Substitutions in a minibinder against a cytochrome c-type biogenesis protein

The target is the cytochrome c-type biogenesis protein H Ig-like domain-containing protein from the FCB group.

Target sequence: MSPSAEQASAETAPDEAGAISGTIRLSPEFKTRVPGNAYLYLIARERADGGPPYALKRVPLPQFPYSFTMGQADVGQMFGDGIVMAEIPEMYLIARIDQDGMAMAQPGDLEGTCLQNPIAGGARNLEIVINRAY

Starting binder sequence: NKYGKKVEKAVLYIPAKTAEEAEEKAIKILEKAILKAYGSVKEFYKEYEVQIHILKDSQDPKAFLAYIEVYEKQ

A model of the two together, with the target as the first chain:
Amino acid sequence: MSPSAEQASAETAPDEAGAISGTIRLSPEFKTRVPGNAYLYLIARERADGGPPYALKRVPLPQFPYSFTMGQADVGQMFGDGIVMAEIPEMYLIARIDQDGMAMAQPGDLEGTCLQNPIAGGARNLEIVINRAY
Amino acid sequence: NKYGKKVEKAVLYIPAKTAEEAEEKAIKILEKAILKAYGSVKEFYKEYEVQIHILKDSQDPKAFLAYIEVYEKQ
Repeated sequence: MSPSAEQASAETAPDEAGAISGTIRLSPEFKTRVPGNAYLYLIARERADGGPPYALKRVPLPQFPYSFTMGQADVGQMFGDGIVMAEIPEMYLIARIDQDGMAMAQPGDLEGTCLQNPIAGGARNLEIVINRAY
Repeated sequence: NKYGKKVEKAVLYIPAKTAEEAEEKAIKILEKAILKAYGSVKEFYKEYEVQIHILKDSQDPKAFLAYIEVYEKQ
């Protein structure tokens, strides 16, 4: 009797295949400049210089190096009918360390861009070094 | 480019029940910051364009994230 699990196997792979993952590091010169009440933001967006984000994730400021994952749950769910992370061919990933509650960028906000940008959905072993203050 | 736009970016964490409520709260927070830093919300909007994108916070079902971009008008 042949098993008929072929359809189930095909359905369970796409979501994991779309997630992006990697490591975020903090450049040594900034180790003492980050307040303990800051947050880390991961931003995957359409253009290198801005534009609507495909996905956005906020986490309490972690210890570095930080292993991250962004998946379908982090995609803009309220506006994103039909956006599937696994199907995004090109996006630009950045990380920001920012104090929560501030509406505008402040001097001393920290940022880094993903070394592999532009990336596709499912990209792994990504590297981001937070190495710029604004 | 002599006429390039300057971009400012911010992300806000906003407890709210709906995206519409979150956007209203984000605008209020932004305008308070504009008033403090620039002195006039009305005059700010003559010189700058603001775009706000609301996303649900995957880490908190009772909150949204407001991604804000500010562009200089030409």

All structures and binding outcomes here come from computational prediction, not measurement.

The first variant, L55→Y/L65→A, alters two binder leucines: L55 on strand 2 rests against target P53, L56 and G76, and L65 on strand 3 against target L56 and R58. The pair is predicted to destabilize the complex, so the starting binder remains the parent sequence, which only a stabilizing variant replaces. The tyrosine hydrogen bonds to the target P53 backbone, but the alanine scarcely reaches target L56 and the binder shifts. Lost hydrophobic coverage may outweigh the new bond.

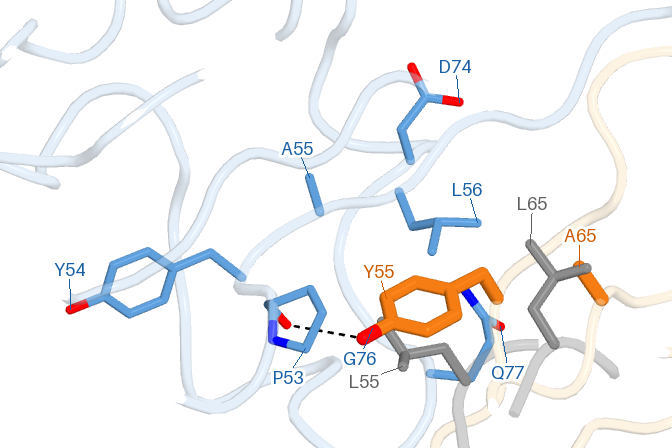
L55→Y/L65→A near target P53, L56 and G76, with old side chains gray, new ones orange and target residues blue. In every panel, a dashed line is a polar contact in that particular model; only those that persist from model to model count as bonds in the text.

I68→M changes a strand 3 residue with no consistent target contact. Predicted stability is essentially unchanged. The methionine only grazes target A103, probably burying too little surface to matter.

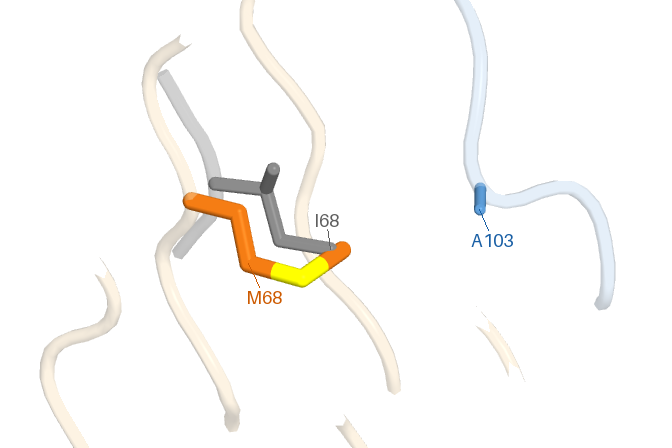
I68→M beside target A103.

Q59→N shortens a loop residue that lightly contacts target K57, R58 and D74. This substitution is predicted to destabilize the complex. The asparagine hydrogen bonds to the target R58 backbone, but the binder moves and its S58 loses packing against target D74, which may cost more than the bond returns.

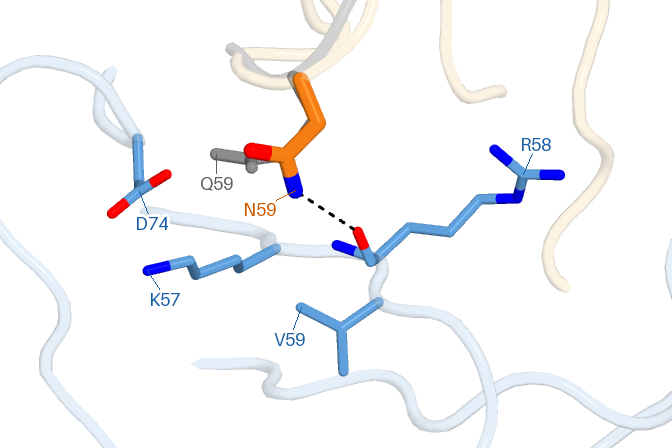
Q59→N near target K57, R58 and D74.

In Y13→D/I54→W, the original strand 1 tyrosine lies against target R58 and the strand 2 isoleucine against target M78. The variant is predicted to destabilize the complex severely. It cannot be placed reliably on the target, so contacts cannot show whether the lost ring or the added bulk is responsible.

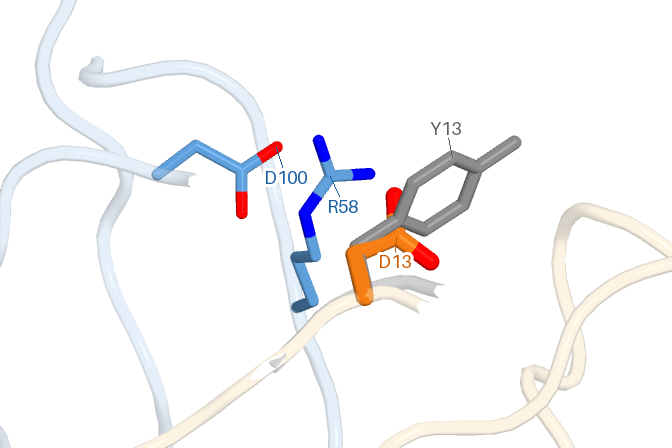
Y13→D overlaid on the parent pose, near target R58 and D100.

H53→I/L55→V puts β-branched residues on strand 2, where the histidine meets target P52 and P53 and the leucine meets target P53, L56 and G76. Strong destabilization is predicted, and the binding arrangement becomes uncertain. The branched side chains may fit the target's prolines poorly, though neither substitution is tested alone.

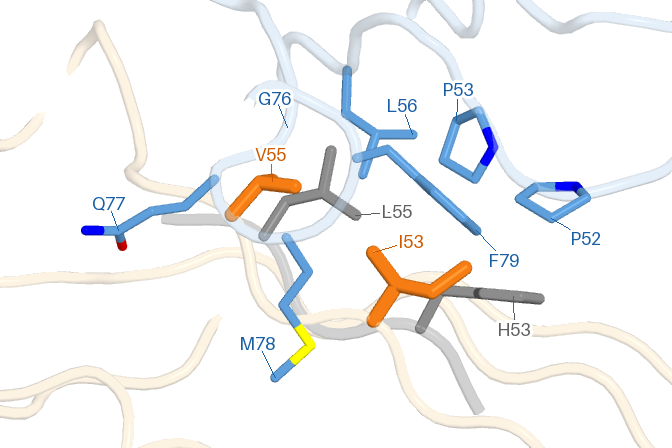
H53→I/L55→V near target P52, P53, L56 and G76.

L30→I/S58→A changes a helix 1 contact with target A103 and a loop serine that touches target A73 and hydrogen bonds to target D74. Together they are predicted to destabilize the complex greatly. No dependable binding mode emerges. Alanine lacks the serine hydroxyl, a plausible cost, but the helix substitution may also contribute.

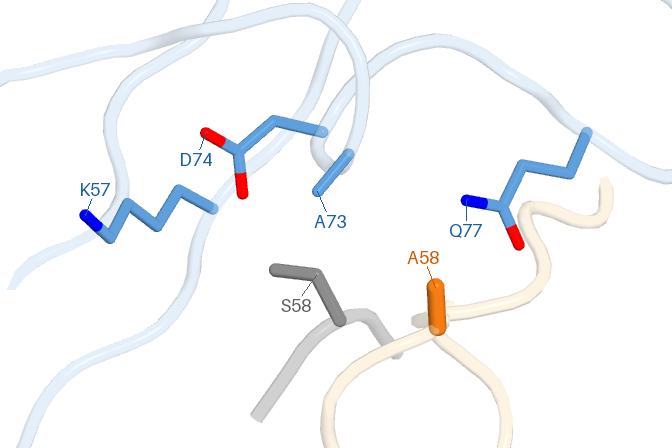
S58→A overlaid on the parent pose, near target A73 and D74.

Q59→K adds a positive charge where the loop glutamine skims target K57, R58 and D74. The substitution is predicted to destabilize the complex. The binder's placement is unresolved, so repulsion from the two basic target residues is only a possibility.

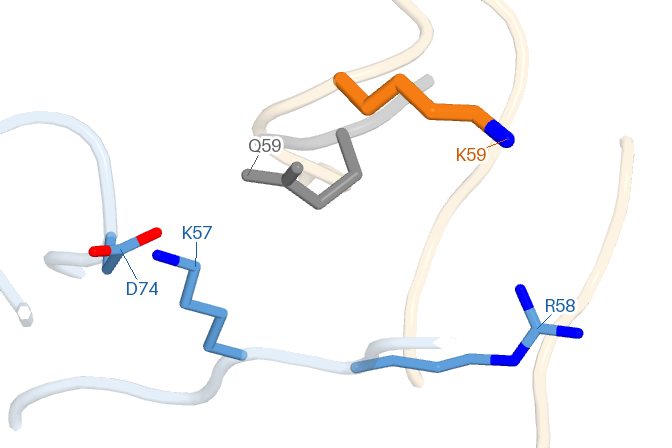
Q59→K overlaid on the parent pose, near target K57, R58 and D74.

A37→Q/H53→Y replaces a helix 1 alanine with no regular target partner and the histidine beside target P52 and P53. This variant is predicted to stabilize the complex and becomes the parent sequence. The tyrosine keeps both proline contacts and reaches target M78, which binder A19 and F64 release, while binder L55 gains target A55. Aromatic rings stack well on proline, and the glutamine makes no persistent contact, so the tyrosine is the likelier, though unproven, cause.

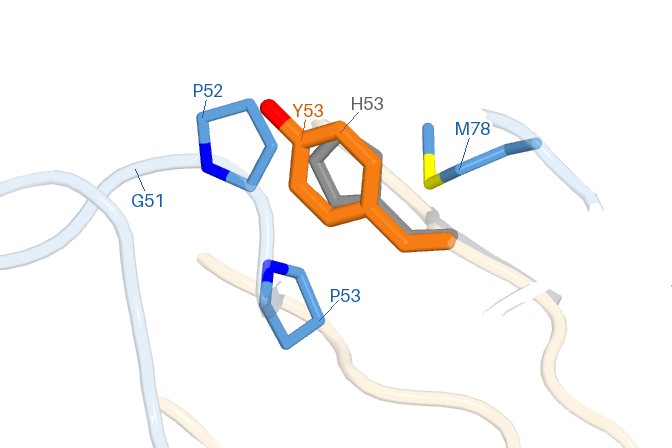
H53→Y near target G51, P52, P53 and M78.

I68→W/V70→L enlarges two strand 3 residues, neither in sustained contact with the target. The complex is predicted to be about as stable as before, and the pair is not kept. The tryptophan lies against target A103 and hydrogen bonds to its backbone, while the leucine remains unengaged. These contacts do not explain the lack of gain.

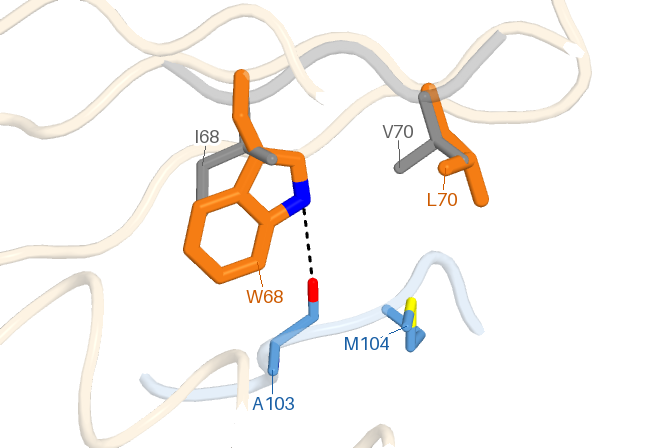
I68→W/V70→L with target A103 and M104.

V11→A/A33→D trims a strand 1 valine that contacts target Y41 and replaces a helix 1 alanine that just reaches target A103. Stabilization of the complex is predicted, and both substitutions enter the parent sequence. Binder A11 retains the Y41 contact and adds a backbone hydrogen bond to target D98, while binder D33 hydrogen bonds to the target A103 backbone. Binder K9 also gains a backbone bond to target R96. The smaller side chain may let the strand approach more closely, but its contribution cannot be separated from the aspartate's.

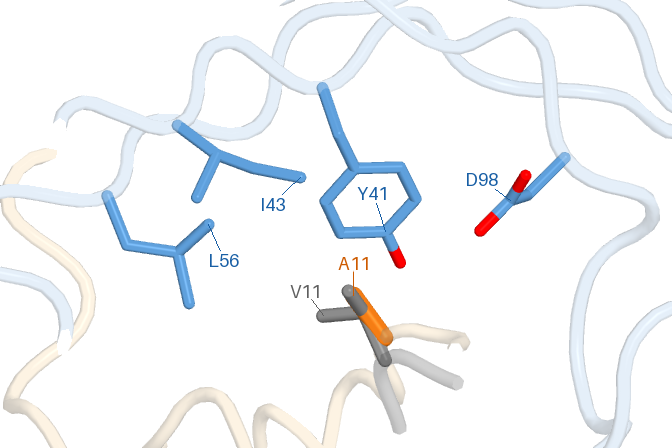
V11→A near target Y41, I43, L56 and D98.

K9→P replaces a loop lysine that forms a salt bridge with target E111 but also lies near the positive charges of target R45 and R96. The substitution is predicted to stabilize the complex and is carried forward. The proline keeps the backbone hydrogen bond to target R96 and nestles against that residue. Neighboring binder E8 now forms salt bridges with target R96 and R132, despite approaching the acidic E111. Relief of repulsion and a stiffer loop that positions E8 probably both help.

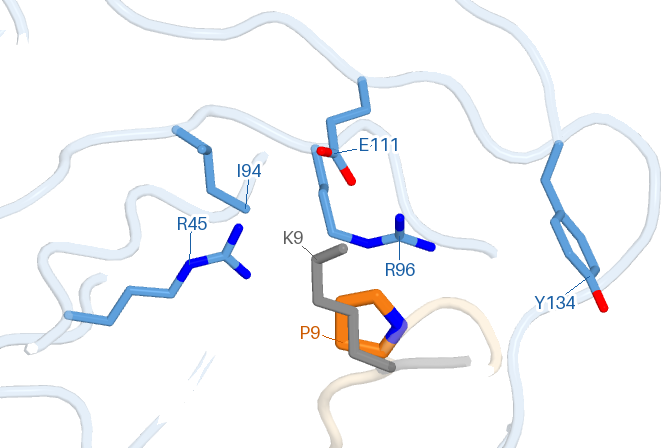
K9→P near target R45, R96 and E111.

Y13→W/Q37→N enlarges the strand 1 ring against target R58 and shortens the helix 1 glutamine, which by now touches target M104 and hydrogen bonds to target Q106. The variant is predicted to destabilize the complex markedly. The tryptophan still meets R58, but the asparagine disengages, binder A11 loses its bond to target D98, and binder P9 its packing against target R96. The larger ring may displace strand 1.

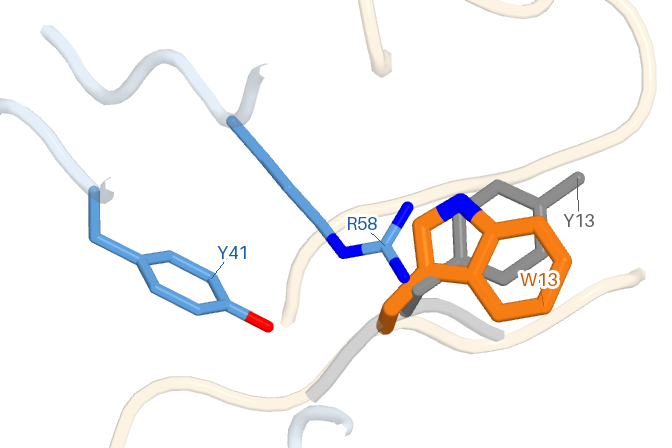
Y13→W near target Y41 and R58.

E8→D/L30→V shortens the loop glutamate that bridges target R96 and R132 and the helix 1 leucine that covers target A103 and M104. A large loss of stability is predicted. The aspartate keeps only the R132 salt bridge, the valine touches only A103, and binder Q37 loses its bond to target Q106. Both replacements appear too short to span their former partners.

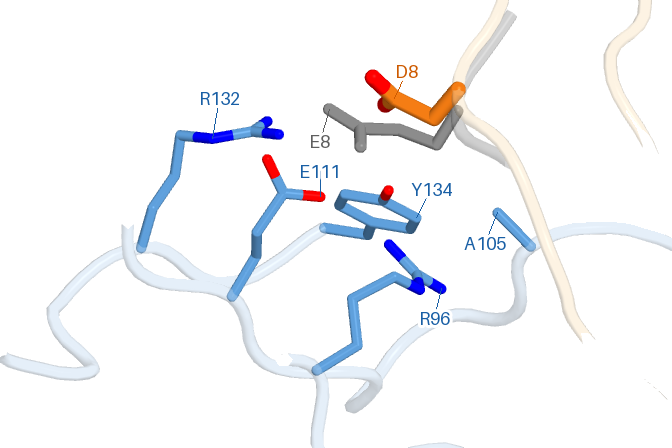
E8→D near target R96, E111, R132 and Y134.

P9→V/L55→I exchanges the loop proline against target R96 and the strand 2 leucine against target A55, L56 and G76. These substitutions are predicted to destabilize the complex. Both new residues retain those contacts, and the isoleucine adds target P53, but binder E8 loses both salt bridges. This supports the idea that proline helps by orienting its neighbor, although an effect of the isoleucine is not excluded.

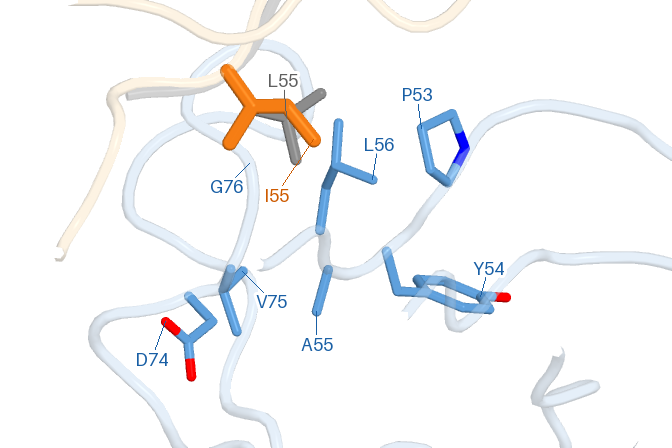
L55→I near target P53, A55, L56 and G76.

L30→Y/F44→Y replaces the helix 1 leucine over target A103 and M104 and a helix 2 phenylalanine that also meets M104. The pair is predicted to destabilize the complex strongly. Binder Y30 keeps both partners, but Y44 hardly reaches M104, and binder A10 and A11 lose their respective links to target M104 and D98. Extra bulk and polar hydroxyls probably suit the hydrophobic space around the methionine poorly.

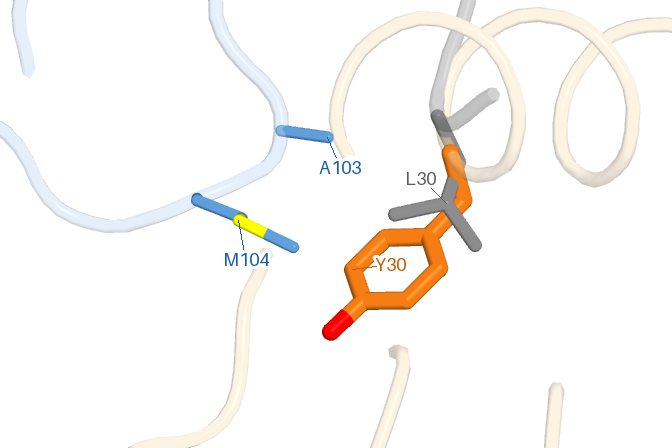
L30→Y beside target A103 and M104.

K6→H/I34→M changes a loop lysine that hydrogen bonds to the target D49 backbone, near target R45, and a helix 1 isoleucine against target M104. The predicted result is a much less stable complex. The histidine has no lasting contact, the methionine only brushes M104, and the bond from binder A11 to target D98 disappears. Either substitution could loosen the fit.

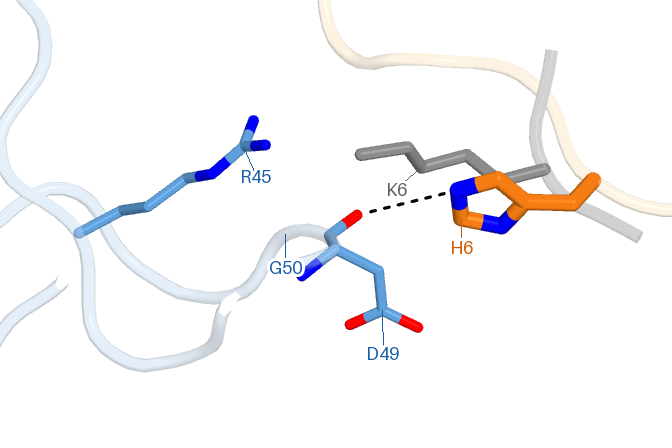
K6→H near target R45, D49 and G50.

A66→H enlarges a strand 3 alanine that has no steady partner on the target. It is predicted to destabilize the complex sharply. The histidine makes only glancing contact with target L56, while binder K6, E8 and A10 lose interactions with target D49, R132 and A103, respectively. Such scattered losses suggest that the added bulk disturbs the binder's own packing.

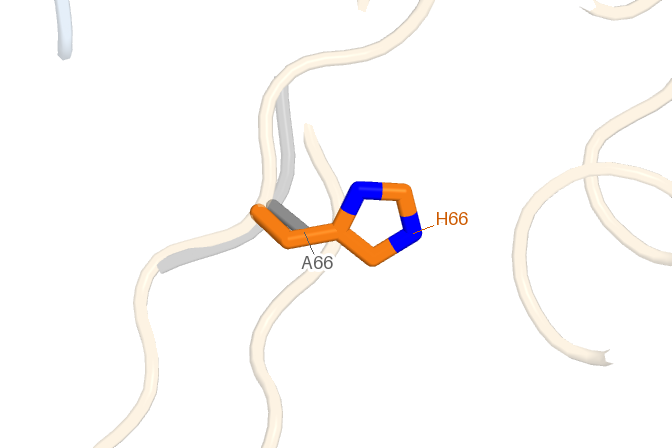
A66→H, with no target residue close enough to be drawn.

Q37→A restores the starting residue on helix 1, removing the side chain that meets target M104 and Q106. Predicted stability hardly changes, and the parent sequence keeps its glutamine. The alanine makes no regular contact, so the glutamine's interactions appear dispensable. This also points toward the partner substitutions, H53→Y and Y13→W, as the causes of the earlier outcomes involving this position.

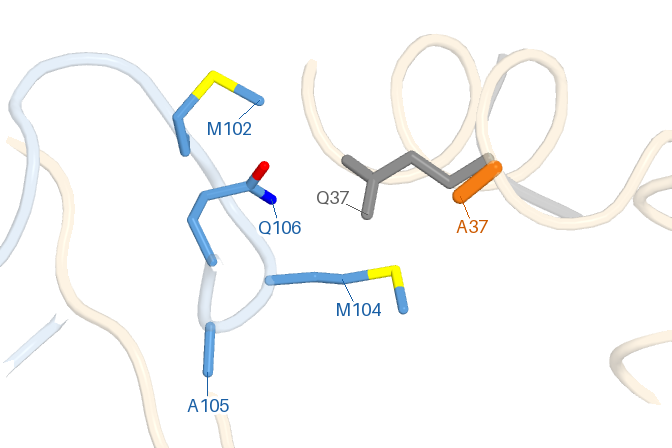
Q37→A near target M104 and Q106.

A11→H puts a ring on strand 1, where the alanine touches target Y41 and makes a backbone hydrogen bond to target D98. The substitution is predicted to destabilize the complex substantially. The histidine contacts target Y41, I43, L56 and R96 and hydrogen bonds to D98. However, binder P9 and Y53 lose packing against target R96 and G51, respectively, and binder Y71 loses its bond to target R47. Accommodating the ring apparently compromises the fit elsewhere.

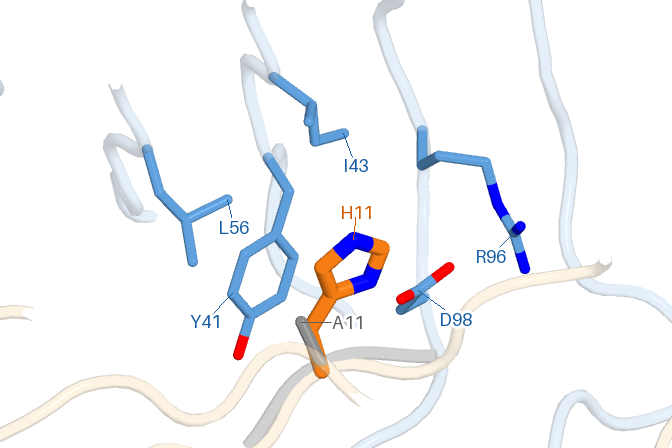
A11→H among target Y41, I43, L56, R96 and D98.

The best design overall carries K9→P/V11→A/A33→D/A37→Q/H53→Y. Its interface is modelled with confidence, and its complex is predicted to be far more stable than that of the starting binder.

Final binder sequence: NKYGKKVEPAALYIPAKTAEEAEEKAIKILEKDILKQYGSVKEFYKEYEVQIYILKDSQDPKAFLAYIEVYEKQ

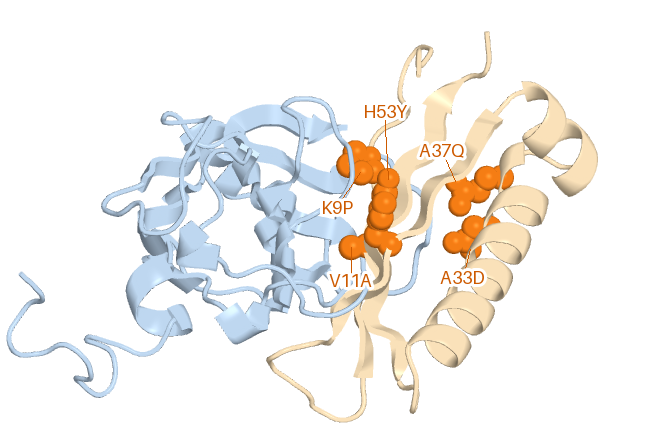
The final complex, with the target pale blue, the binder pale orange and side chains that differ from the start as orange spheres.

The predictions favor a binder that holds its first loop and strand close to target R96 and D98. This calls for glutamate at binder position 8 to reach target R96 and R132, proline at 9, and a small residue at 11. Target A103 and M104 favor a hydrophobic surround from binder L30, I34 and F44, with D33 bonding to the target backbone. Along the binder's sheet, the preferred residues are tyrosine at 53 against target P52 and P53, tyrosine at 13 against target R58, and leucines at 55 and 65 over target L56. Binder K6 and S58 add hydrogen bonds to target D49 and D74. Many of these preferences rest on paired substitutions and remain tentative.

Binder positions 37 and 68 tolerate some change. The predictions disfavor lysine at 9, bulk at 11 or 66, asparagine or lysine at 59, and variants that reshape the hydrophobic cluster around target M104. Added local contacts bring no predicted benefit when they come at the expense of the fit at target R96 and D98.